The target is UPF0235 protein HED60_04115 from Planctomycetota, and the sequence modelled may be one domain of it: MDVKVVPGGSRDQIVGRLGEALKIKVSAPPEGGKANAAVCALLAKTLGVAKRDVQIVAGHSQPNKQVAIRGADSGKIQELLSP

The starting binder is a nanobody, a single antibody domain of 126 residues: QVQLQESGGGLVMTGGSLRLSCAVSGRTSSLSAVAWFRQAPGKEREFVSGMRFSGGIKYSADSVKDRFTISRDKTKNTVYLQMNSLKPEDTAVYYCAAALPRSELDFDELGDFDYWGQGTQVTVSS

Co-folded model of the target and the binder:
């Protein structure tokens, strides 16, 4: 799953979609891995999986990231990516 | 044109429950999200709970997330806010809002919402 991370939000939320990527705002600063942890926590909660089952696999230091998600319903993932 | 009308407000004791309703009429199929906001006297209007229709994604403010639940009955074009374990600090006018599709919708940005109801008063007494 591709995500575009936008820092400086008031809360962690999915704010939109860019192509097949989710646009995600986070309140955490980008440094120290806090933004990455916030992205994983938000996706885990949204998809109903454990936080450990959501891992960033590419783009750890970039706004464009790839996220691997174990145990999520594929239909629910497709609904998130639907217009 | 979309019209929003809130109902279900009133006076309730601390610890009590209320369910707010927002009747949505007009060109409702064009909407992409709905949310509840509230405004206490002397304070700015603030986000309470909201829902993006795509994916069924729900958000709530931290102060209410264990107590308030947003839901929608699409067949009745009605949005609900179930408010449990009410506290005096929940006293406010509650507003329903709706948004047309947009490239970015931030539930903390009041300007991202295109339609607003008139509000319903909720008063929580000790």
């Amino acid at each position: 799953m591709d995500v575009k991370v936008v820092p400086g939000g008031s809360r962690d939320q999915i704010v939109g979609r860019l192509g097949e990527a989710l646009k995600i705002k986070v309140s955490a600063p980008p440094e120290g891995g806090k933004a990455n942890a916030a992205v994983c926590a938000l996706l885990a909660k949204t998809l109903g999986v454990a936080k450990r089952d959501v891992q960033i696999v590419a783009g750890h230091s970039q706004p464009n990231k790839q996220v691997a998600i174990r145990g999520a319903d594929s239909g629910k993932i497709q609904e998130l990516l639907s217009p | 044109q979309v019209q929003l009308q809130e109902s279900g407000g009133g006076l309730v004791m601390t610890g009590g429950s209320l369910r707010l309703s927002c009747a949505v009429s007009g060109r409702t199929s064009s909407l992409s999200a709905v949310a509840w906001f509230r405004q206490a006297p002397g304070k700015e209007r603030e986000f309470v709970s909201g829902m993006r229709f795509s994916g069924g994604i729900k958000y709530s403010a931290d102060s209410v997330k264990d107590r308030f639940t947003i839901s929608r009955d699409k067949t009745k074009n009605t949005v609900y806010l179930q408010m449990n374990s009410l506290k005096p600090e929940d006293t406010a006018v509650y507003y329903c809002a709706a948004a047309l599709p947009r490239s970015e919708l931030d539930f903390d940005e009041l300007g991202d919402f295109d339609y607003w109801g008139q509000g319903t008063q909720v008063t929580v007494s000790s």

Residues are numbered sequentially along each chain as shown, not by an antibody numbering scheme. Every pose here is a computed model, and every reported effect rests on an interface score from a structure prediction model, so nothing has been measured.

The site on the target combines three surfaces. Two strands supply Gln13 to Leu18 and the basic pair Lys23 and Lys25. A loop, Gly9 to Asp12, leads into the first strand. Alongside lie helical residues, among them Lys76, Glu79 and Leu80, and the chain's end at Ser82 and Pro83.

The nanobody meets this site mainly with CDR2 and CDR3. In the starting model, Tyr59 of CDR2 packs against the target's Gln13 and hydrogen-bonds to the backbone of Ile14, while Ile57 packs on Ile14 and Leu80. In CDR3, Glu104 and Asp106 form salt bridges with the target's lysines, Leu105 pairs backbone to backbone with Val15, and Asp108 forms a salt bridge with Arg11. Each variant below changes one binder residue in the working design, meaning the best design so far.

## Ser103Tyr

According to the prediction, the Ser103Tyr variant binds the target better than the starting design, so it becomes the working design. Ser103, in CDR3, makes only marginal contact with the target's strands. Tyr103 packs on Arg17 and Pro83 and gains a backbone-to-backbone hydrogen bond with Arg17. Nearby, the binder's Pro101 now also packs on Pro83, although Ile57 loses Leu80. A likely reason is size: the large aromatic ring covers surface that serine cannot reach.

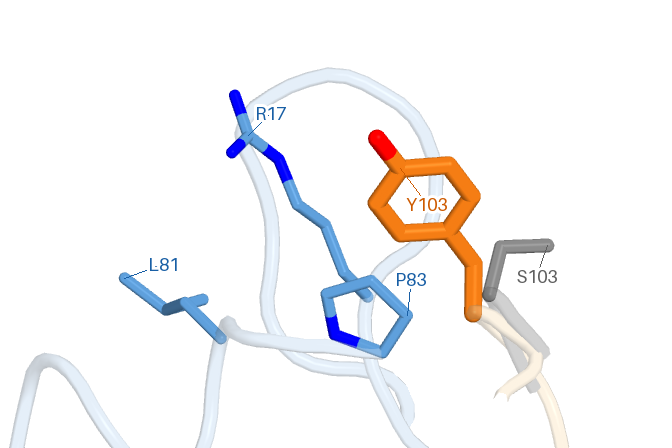
Ser103Tyr close-up, with the old side chain in gray, the new one in orange and the target's Arg17, Leu81 and Pro83 in blue. Throughout, dashed lines are the polar contacts of just the one model drawn; a bond that most other predictions lack is treated as absent in the text.

## Arg102Lys

The interface score for Arg102Lys is likely equal to that of the working design, which stays as it is. Arg102 is the CDR3 neighbor of Tyr103, and it only grazes the target's Pro83. Lys102 does the same. The substitution keeps the positive charge at a spot with little contact, which probably explains the small effect. Ser54 picks up a hydrogen bond to the backbone of Glu79, with no visible benefit to the score.

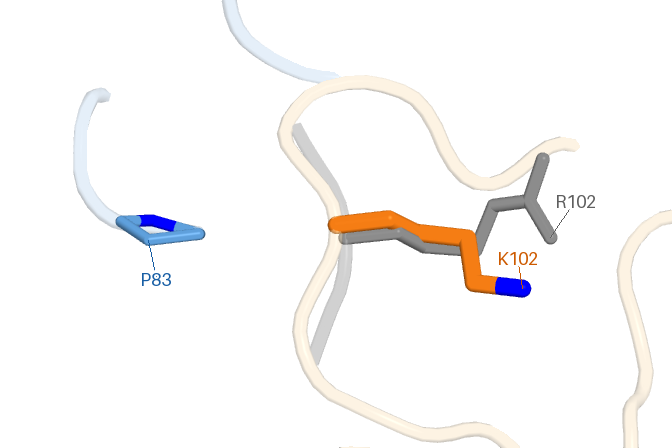
Arg102Lys close-up, with the target's Pro83.

## Asp106Met

For Asp106Met, predicted binding deteriorates sharply versus the working design, and the substitution is dropped. Asp106 sits in the middle of CDR3, where it hydrogen-bonds to Gln13 and forms a salt bridge with Lys25. With Met106 the model no longer places the binder confidently, so there are no new contacts to read. The likely problem is lost charge: methionine cannot form a salt bridge with a lysine.

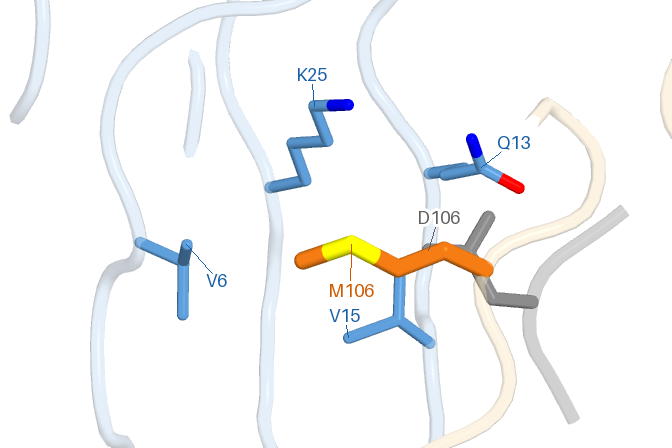
Asp106Met close-up, with the target's Val6, Gln13, Val15 and Lys25.

## Gly55Met

According to the prediction, the Gly55Met variant binds the target better than the working design, and it is carried forward. Gly55 lies in CDR2, facing the target's helical side, and its one contact is a hydrogen bond from its backbone to Glu79. Met55 gives that up and packs on Lys76, Glu79 and Leu80 instead. Its neighbors gain too: Arg52 hydrogen-bonds to the backbone of Ile14, and Ser54 both packs on and hydrogen-bonds to Glu79. Glycine has no side chain, so the gain plausibly comes from the nonpolar surface that methionine adds.

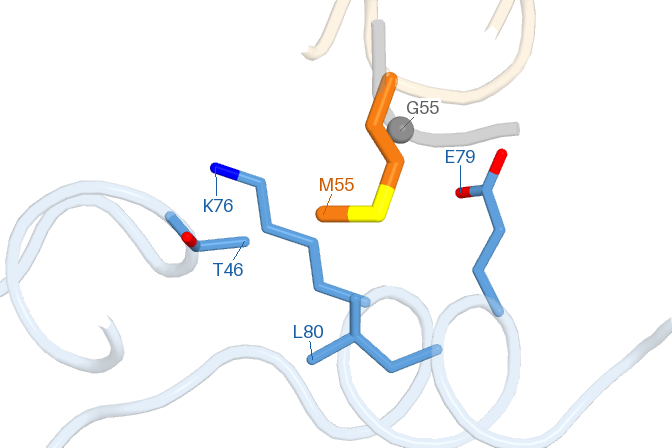
Gly55Met close-up, with the target's Thr46, Lys76, Glu79 and Leu80.

## Asp108Pro

The interface score for Asp108Pro is likely far worse than that of the working design, which is kept. In the current model Asp108, in CDR3, hydrogen-bonds to Ser10, both to its backbone and to the residue itself, and forms a salt bridge with Lys25. The proline variant gives no pose reliable enough to interpret. Proline's side chain has neither charge nor hydrogen-bonding groups, so it probably cannot replace any of these contacts.

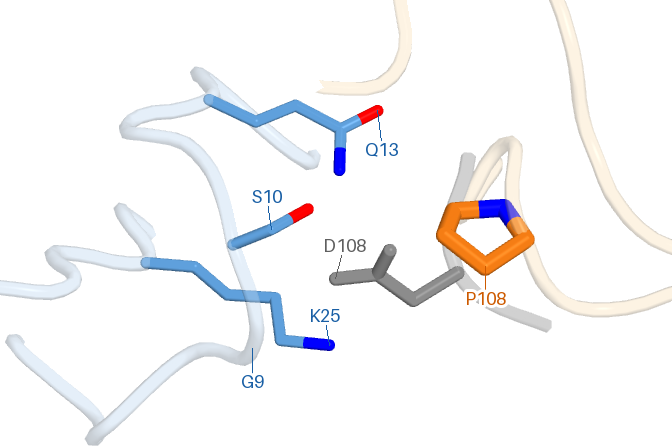
Asp108Pro close-up, with the target's Gly9, Ser10, Gln13 and Lys25.

## Ser54Arg

For Ser54Arg, predicted binding holds steady versus the working design, which is left unchanged. Ser54, in CDR2, hydrogen-bonds to and packs on Glu79. Arg54 still packs on Glu79, loses that hydrogen bond, and reaches the chain's end, where it packs on Ser82 and hydrogen-bonds to the backbone of Pro83. The old and new contacts seem to offset each other.

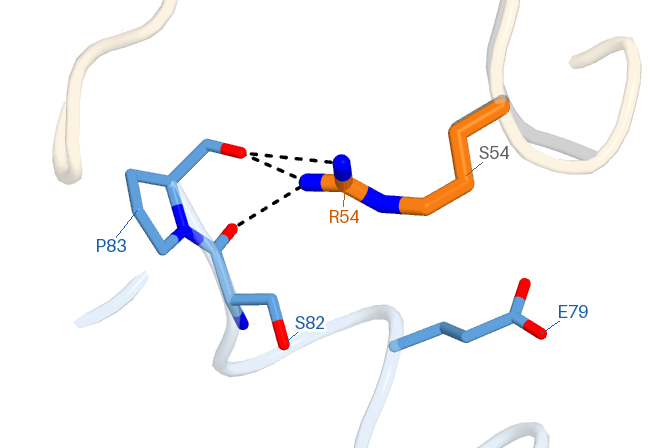
Ser54Arg close-up, with the target's Glu79, Ser82 and Pro83.

## Phe107Ile

According to the prediction, the Phe107Ile variant binds the target worse than the working design, so phenylalanine stays. Phe107, in CDR3, hydrogen-bonds to Gln13 through its backbone. Ile107 keeps that bond and even packs on Gln13. The losses are elsewhere: Arg52 no longer bonds to the backbone of Ile14, and Glu104 no longer packs on Val15, while Asp108 gains packing on Arg11. Isoleucine is smaller and not aromatic, which may disturb the surrounding loop, but the local contacts alone don't explain the drop.

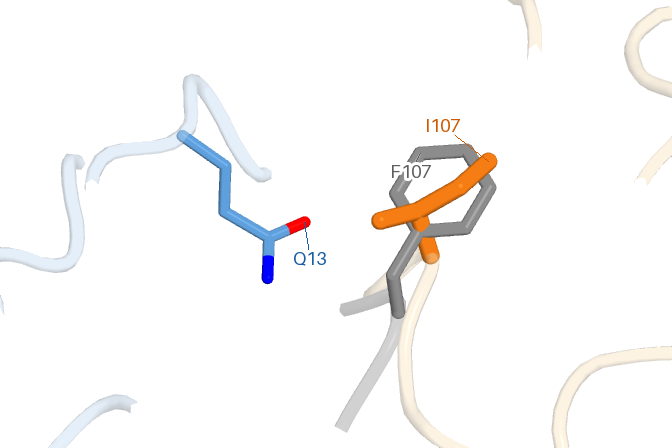
Phe107Ile close-up, with the target's Gln13.

## Glu104Gln

The interface score for Glu104Gln is likely better than that of the working design, and glutamine is carried forward. Glu104, in CDR3, packs on Val15 and forms a salt bridge with Lys23. Gln104 is almost the same size but neutral. It keeps Val15, gives up the salt bridge, and hydrogen-bonds to the backbone of Arg17. Asp108 also gains packing on Gly9 and Ser10. The result suggests that a polar, uncharged group suits this stretch of strand better than a negative charge, even with a lysine nearby.

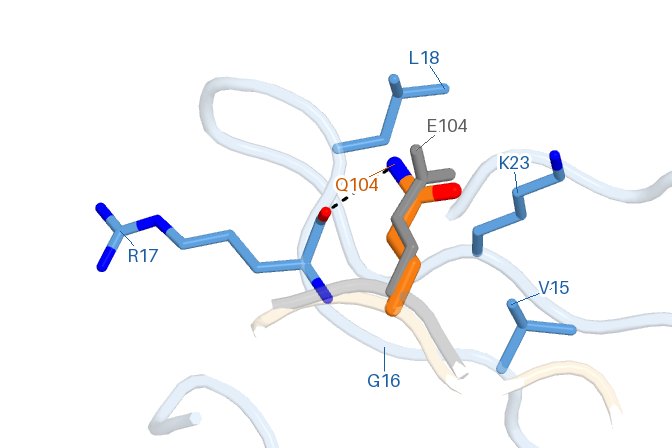
Glu104Gln close-up, with the target's Val15, Gly16, Arg17, Leu18 and Lys23.

## Tyr59Gly

For Tyr59Gly, predicted binding deteriorates versus the working design, which keeps its tyrosine. Tyr59, at the edge of CDR2, packs on Arg11 and Gln13 and hydrogen-bonds to the backbone of Ile14. Gly59 merely brushes Arg11. Contacts made by Ser60, Phe107 and Asp108 disappear as well. With no side chain, glycine leaves this part of the surface largely uncovered, the likely reason for the drop.

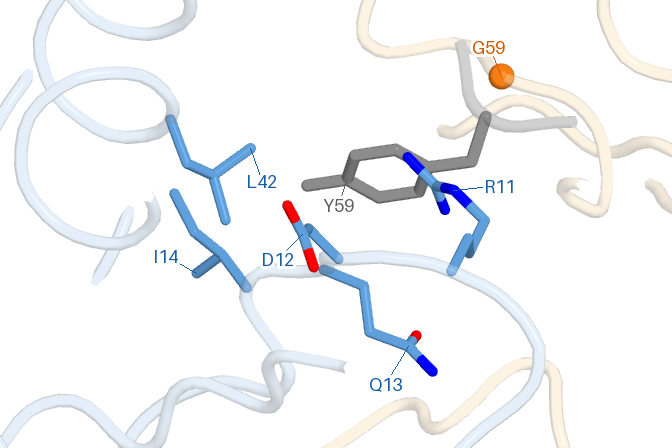
Tyr59Gly close-up, with the target's Arg11, Asp12, Gln13, Ile14 and Leu42.

## Asp106Thr

According to the prediction, the Asp106Thr variant binds the target far worse than the working design, so aspartate remains. Asp106 hydrogen-bonds to Gln13, and it packs on and forms a salt bridge with Lys25. Thr106 has only slight contact with Gln13, Val15 and Lys25. The binder's Asp62 also lets go of Ser10 and Arg11, and Phe107 stops packing on Gln13. Threonine is polar but uncharged, so the missing salt bridge is again the likely cause.

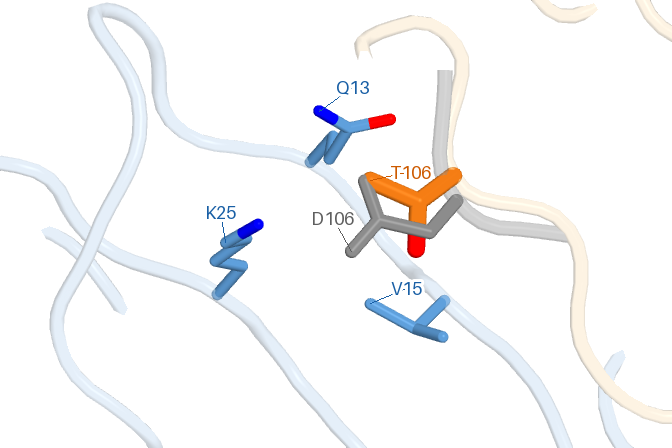
Asp106Thr close-up, with the target's Gln13, Val15 and Lys25.

## Tyr59Asp

The interface score for Tyr59Asp is likely worse than that of the working design, which stands. Asp59 gains a salt bridge with Arg11 and still packs on it, but it loses Gln13 and the backbone of Ile14. Ser60 and Asp62 lose their contacts with the loop, while Asp108 gains a salt bridge with Arg11. The new charge pairing apparently does not make up for the reach of tyrosine's large ring.

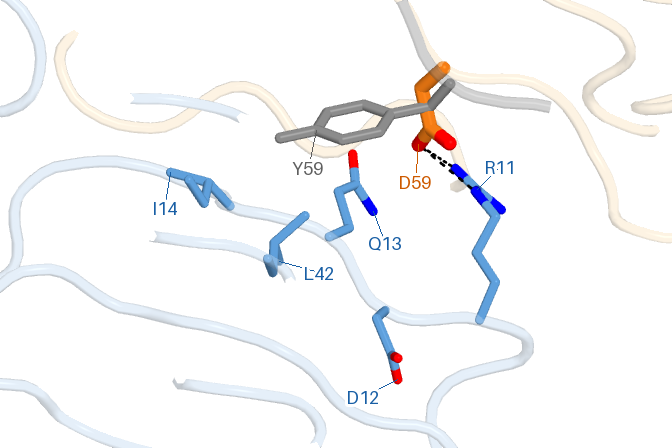
Tyr59Asp close-up, with the target's Arg11, Asp12, Gln13, Ile14 and Leu42.

## Tyr59His

For Tyr59His, predicted binding deteriorates sharply versus the working design, and tyrosine is retained. His59 still packs on Gln13 and hydrogen-bonds to the backbone of Asp12, but it loses Arg11 and the backbone of Ile14. Asp108 stops packing on Ser10. Histidine is aromatic too, so a ring alone does not seem to be enough here. Why it fares worse than glycine is not clear from the contacts.

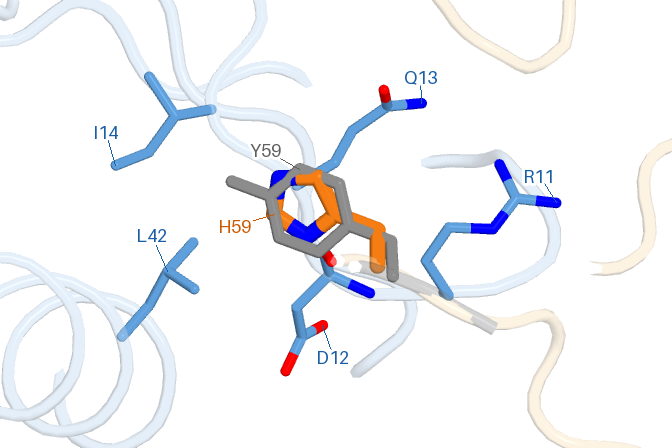
Tyr59His close-up, with the target's Arg11, Asp12, Gln13, Ile14 and Leu42.

## Leu105Asp

According to the prediction, the Leu105Asp variant binds the target far worse than the working design, so leucine stays. Leu105, in CDR3, pairs backbone to backbone with Val15. With Asp105 the binder has no trustworthy placement. Any residue but proline could in principle offer a similar backbone, so the trouble probably lies in putting a charged side chain where a nonpolar one was.

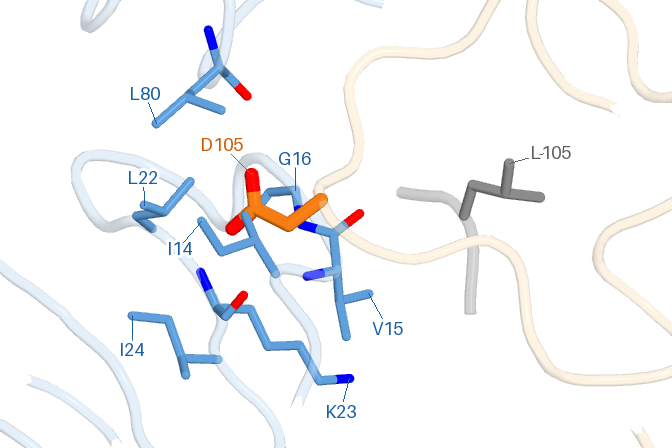
Leu105Asp laid onto the earlier design's pose, with the target's Ile14, Val15, Gly16, Leu22, Lys23, Ile24 and Leu80.

## Asp106Ser

The interface score for Asp106Ser is likely far worse than that of the working design, which is unchanged. Ser106 keeps a hydrogen bond to Lys25 but loses the salt bridge and the bond to Gln13. Gln104 gains a hydrogen bond to Lys23, while Asp62 and Phe107 lose contacts. Serine is small and polar like aspartate but lacks its charge, which points once more to the charge as what matters.

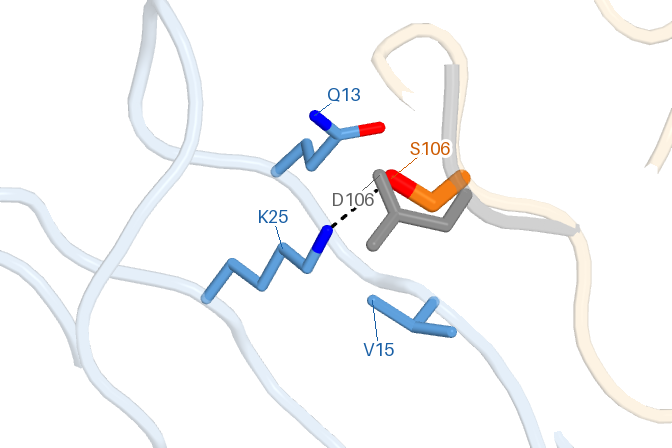
Asp106Ser close-up, with the target's Gln13, Val15 and Lys25.

## Asp106Trp

For Asp106Trp, predicted binding deteriorates sharply versus the working design, and aspartate is kept. As with methionine, the model offers no dependable pose. Tryptophan brings a large aromatic surface but no negative charge for Lys25, and its bulk may be an added problem.

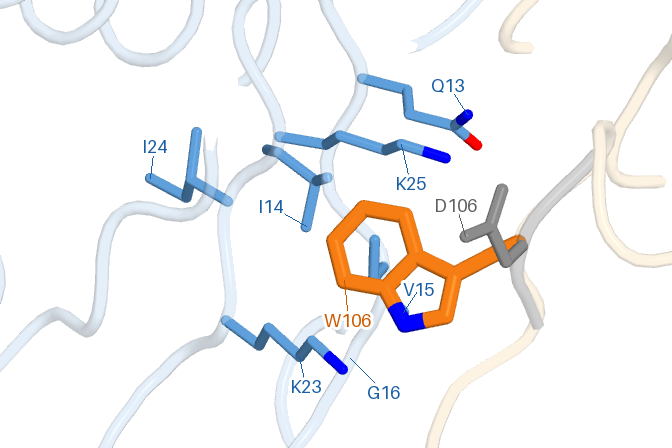
Asp106Trp laid onto the earlier design's pose, with the target's Gln13, Ile14, Val15, Gly16, Lys23, Ile24 and Lys25.

## Tyr103Ser

According to the prediction, the Tyr103Ser variant binds the target worse than the working design, so tyrosine stays. This substitution restores the original serine in the improved design. Ser103 keeps the backbone pairing with Arg17 but loses the packing on Arg17, Ser82 and Pro83. Since the backbone bond survives, the ring's packing is probably what tyrosine contributes.

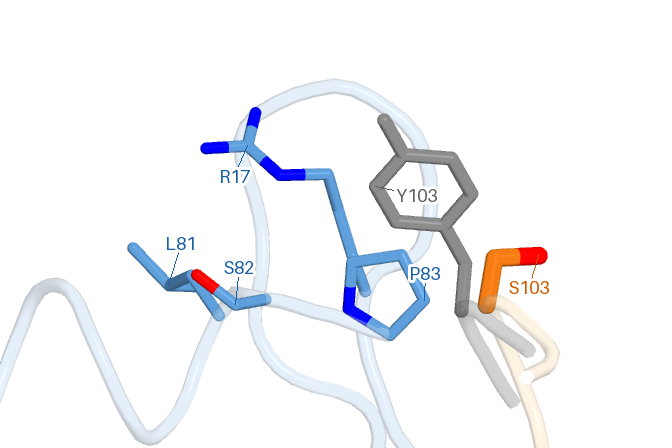
Tyr103Ser close-up, with the target's Arg17, Leu81, Ser82 and Pro83.

## Gln104Ile

The interface score for Gln104Ile is likely worse than that of the working design, which keeps glutamine. Ile104 packs on Val15, Gly16 and Lys23, more neighbors than before, but it loses the hydrogen bond to the backbone of Arg17. A nonpolar side chain cannot make that bond, and the extra packing does not appear to compensate.

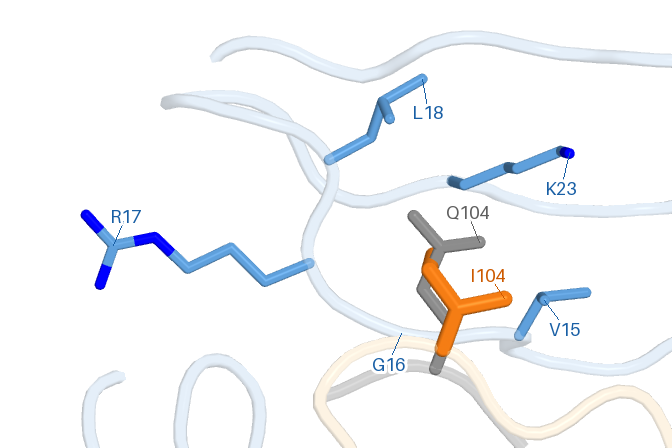
Gln104Ile close-up, with the target's Val15, Gly16, Arg17, Leu18 and Lys23.

## The final design

The best design overall carries Gly55Met/Ser103Tyr/Glu104Gln, and it is predicted to bind far better than the starting nanobody: QVQLQESGGGLVMTGGSLRLSCAVSGRTSSLSAVAWFRQAPGKEREFVSGMRFSMGIKYSADSVKDRFTISRDKTKNTVYLQMNSLKPEDTAVYYCAAALPRYQLDFDELGDFDYWGQGTQVTVSS

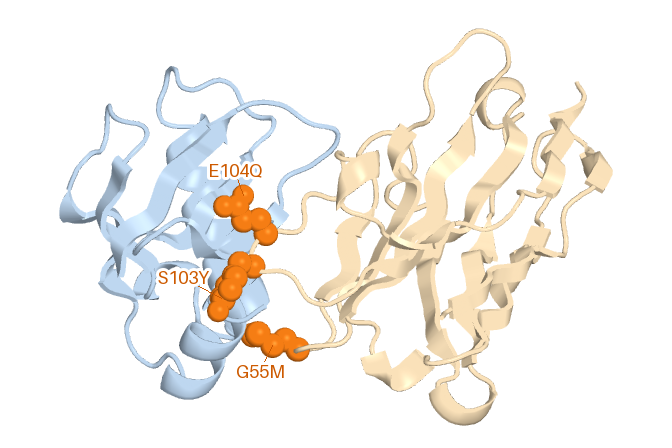
The whole final complex, with the target in pale blue, the binder in pale orange and the side chains that differ from the start as orange spheres.

## What this target wants from a binder

The predictions favor a binder whose CDR3 runs along the Gln13 to Arg17 strand and whose CDR2 covers the helical side. Position 106 is the most clearly defined: it needs aspartate, facing Lys25 and Gln13, and all four uncharged replacements, small or large, are predicted to be far worse. Position 108 also favors aspartate, near Ser10 and Lys25, though only proline was tried against it.

Negative charge is not welcome everywhere beside the lysines. Position 104 favors glutamine, which is neutral but able to hydrogen-bond to the strand's backbone, over both glutamate and isoleucine. Position 105 favors leucine over aspartate.

Large side chains pay off at the edges. Tyrosine at 103 covers Arg17 and Pro83, and it is favored over serine in both designs where the two were compared. Tyrosine at 59 spans Arg11, Gln13 and Ile14 better than glycine, aspartate or histidine. Methionine at 55 suits the surface formed by Lys76, Glu79 and Leu80, although glycine is its only comparison. Phenylalanine at 107 is favored over isoleucine, for reasons the contacts leave open.

Positions 54 and 102 tolerate the single changes tried there, so they look like places for adjusting other properties. What to avoid, on these predictions, is removing the charge at 106, putting proline at 108 or a charge at 105, and trimming the large side chains at 59 and 103.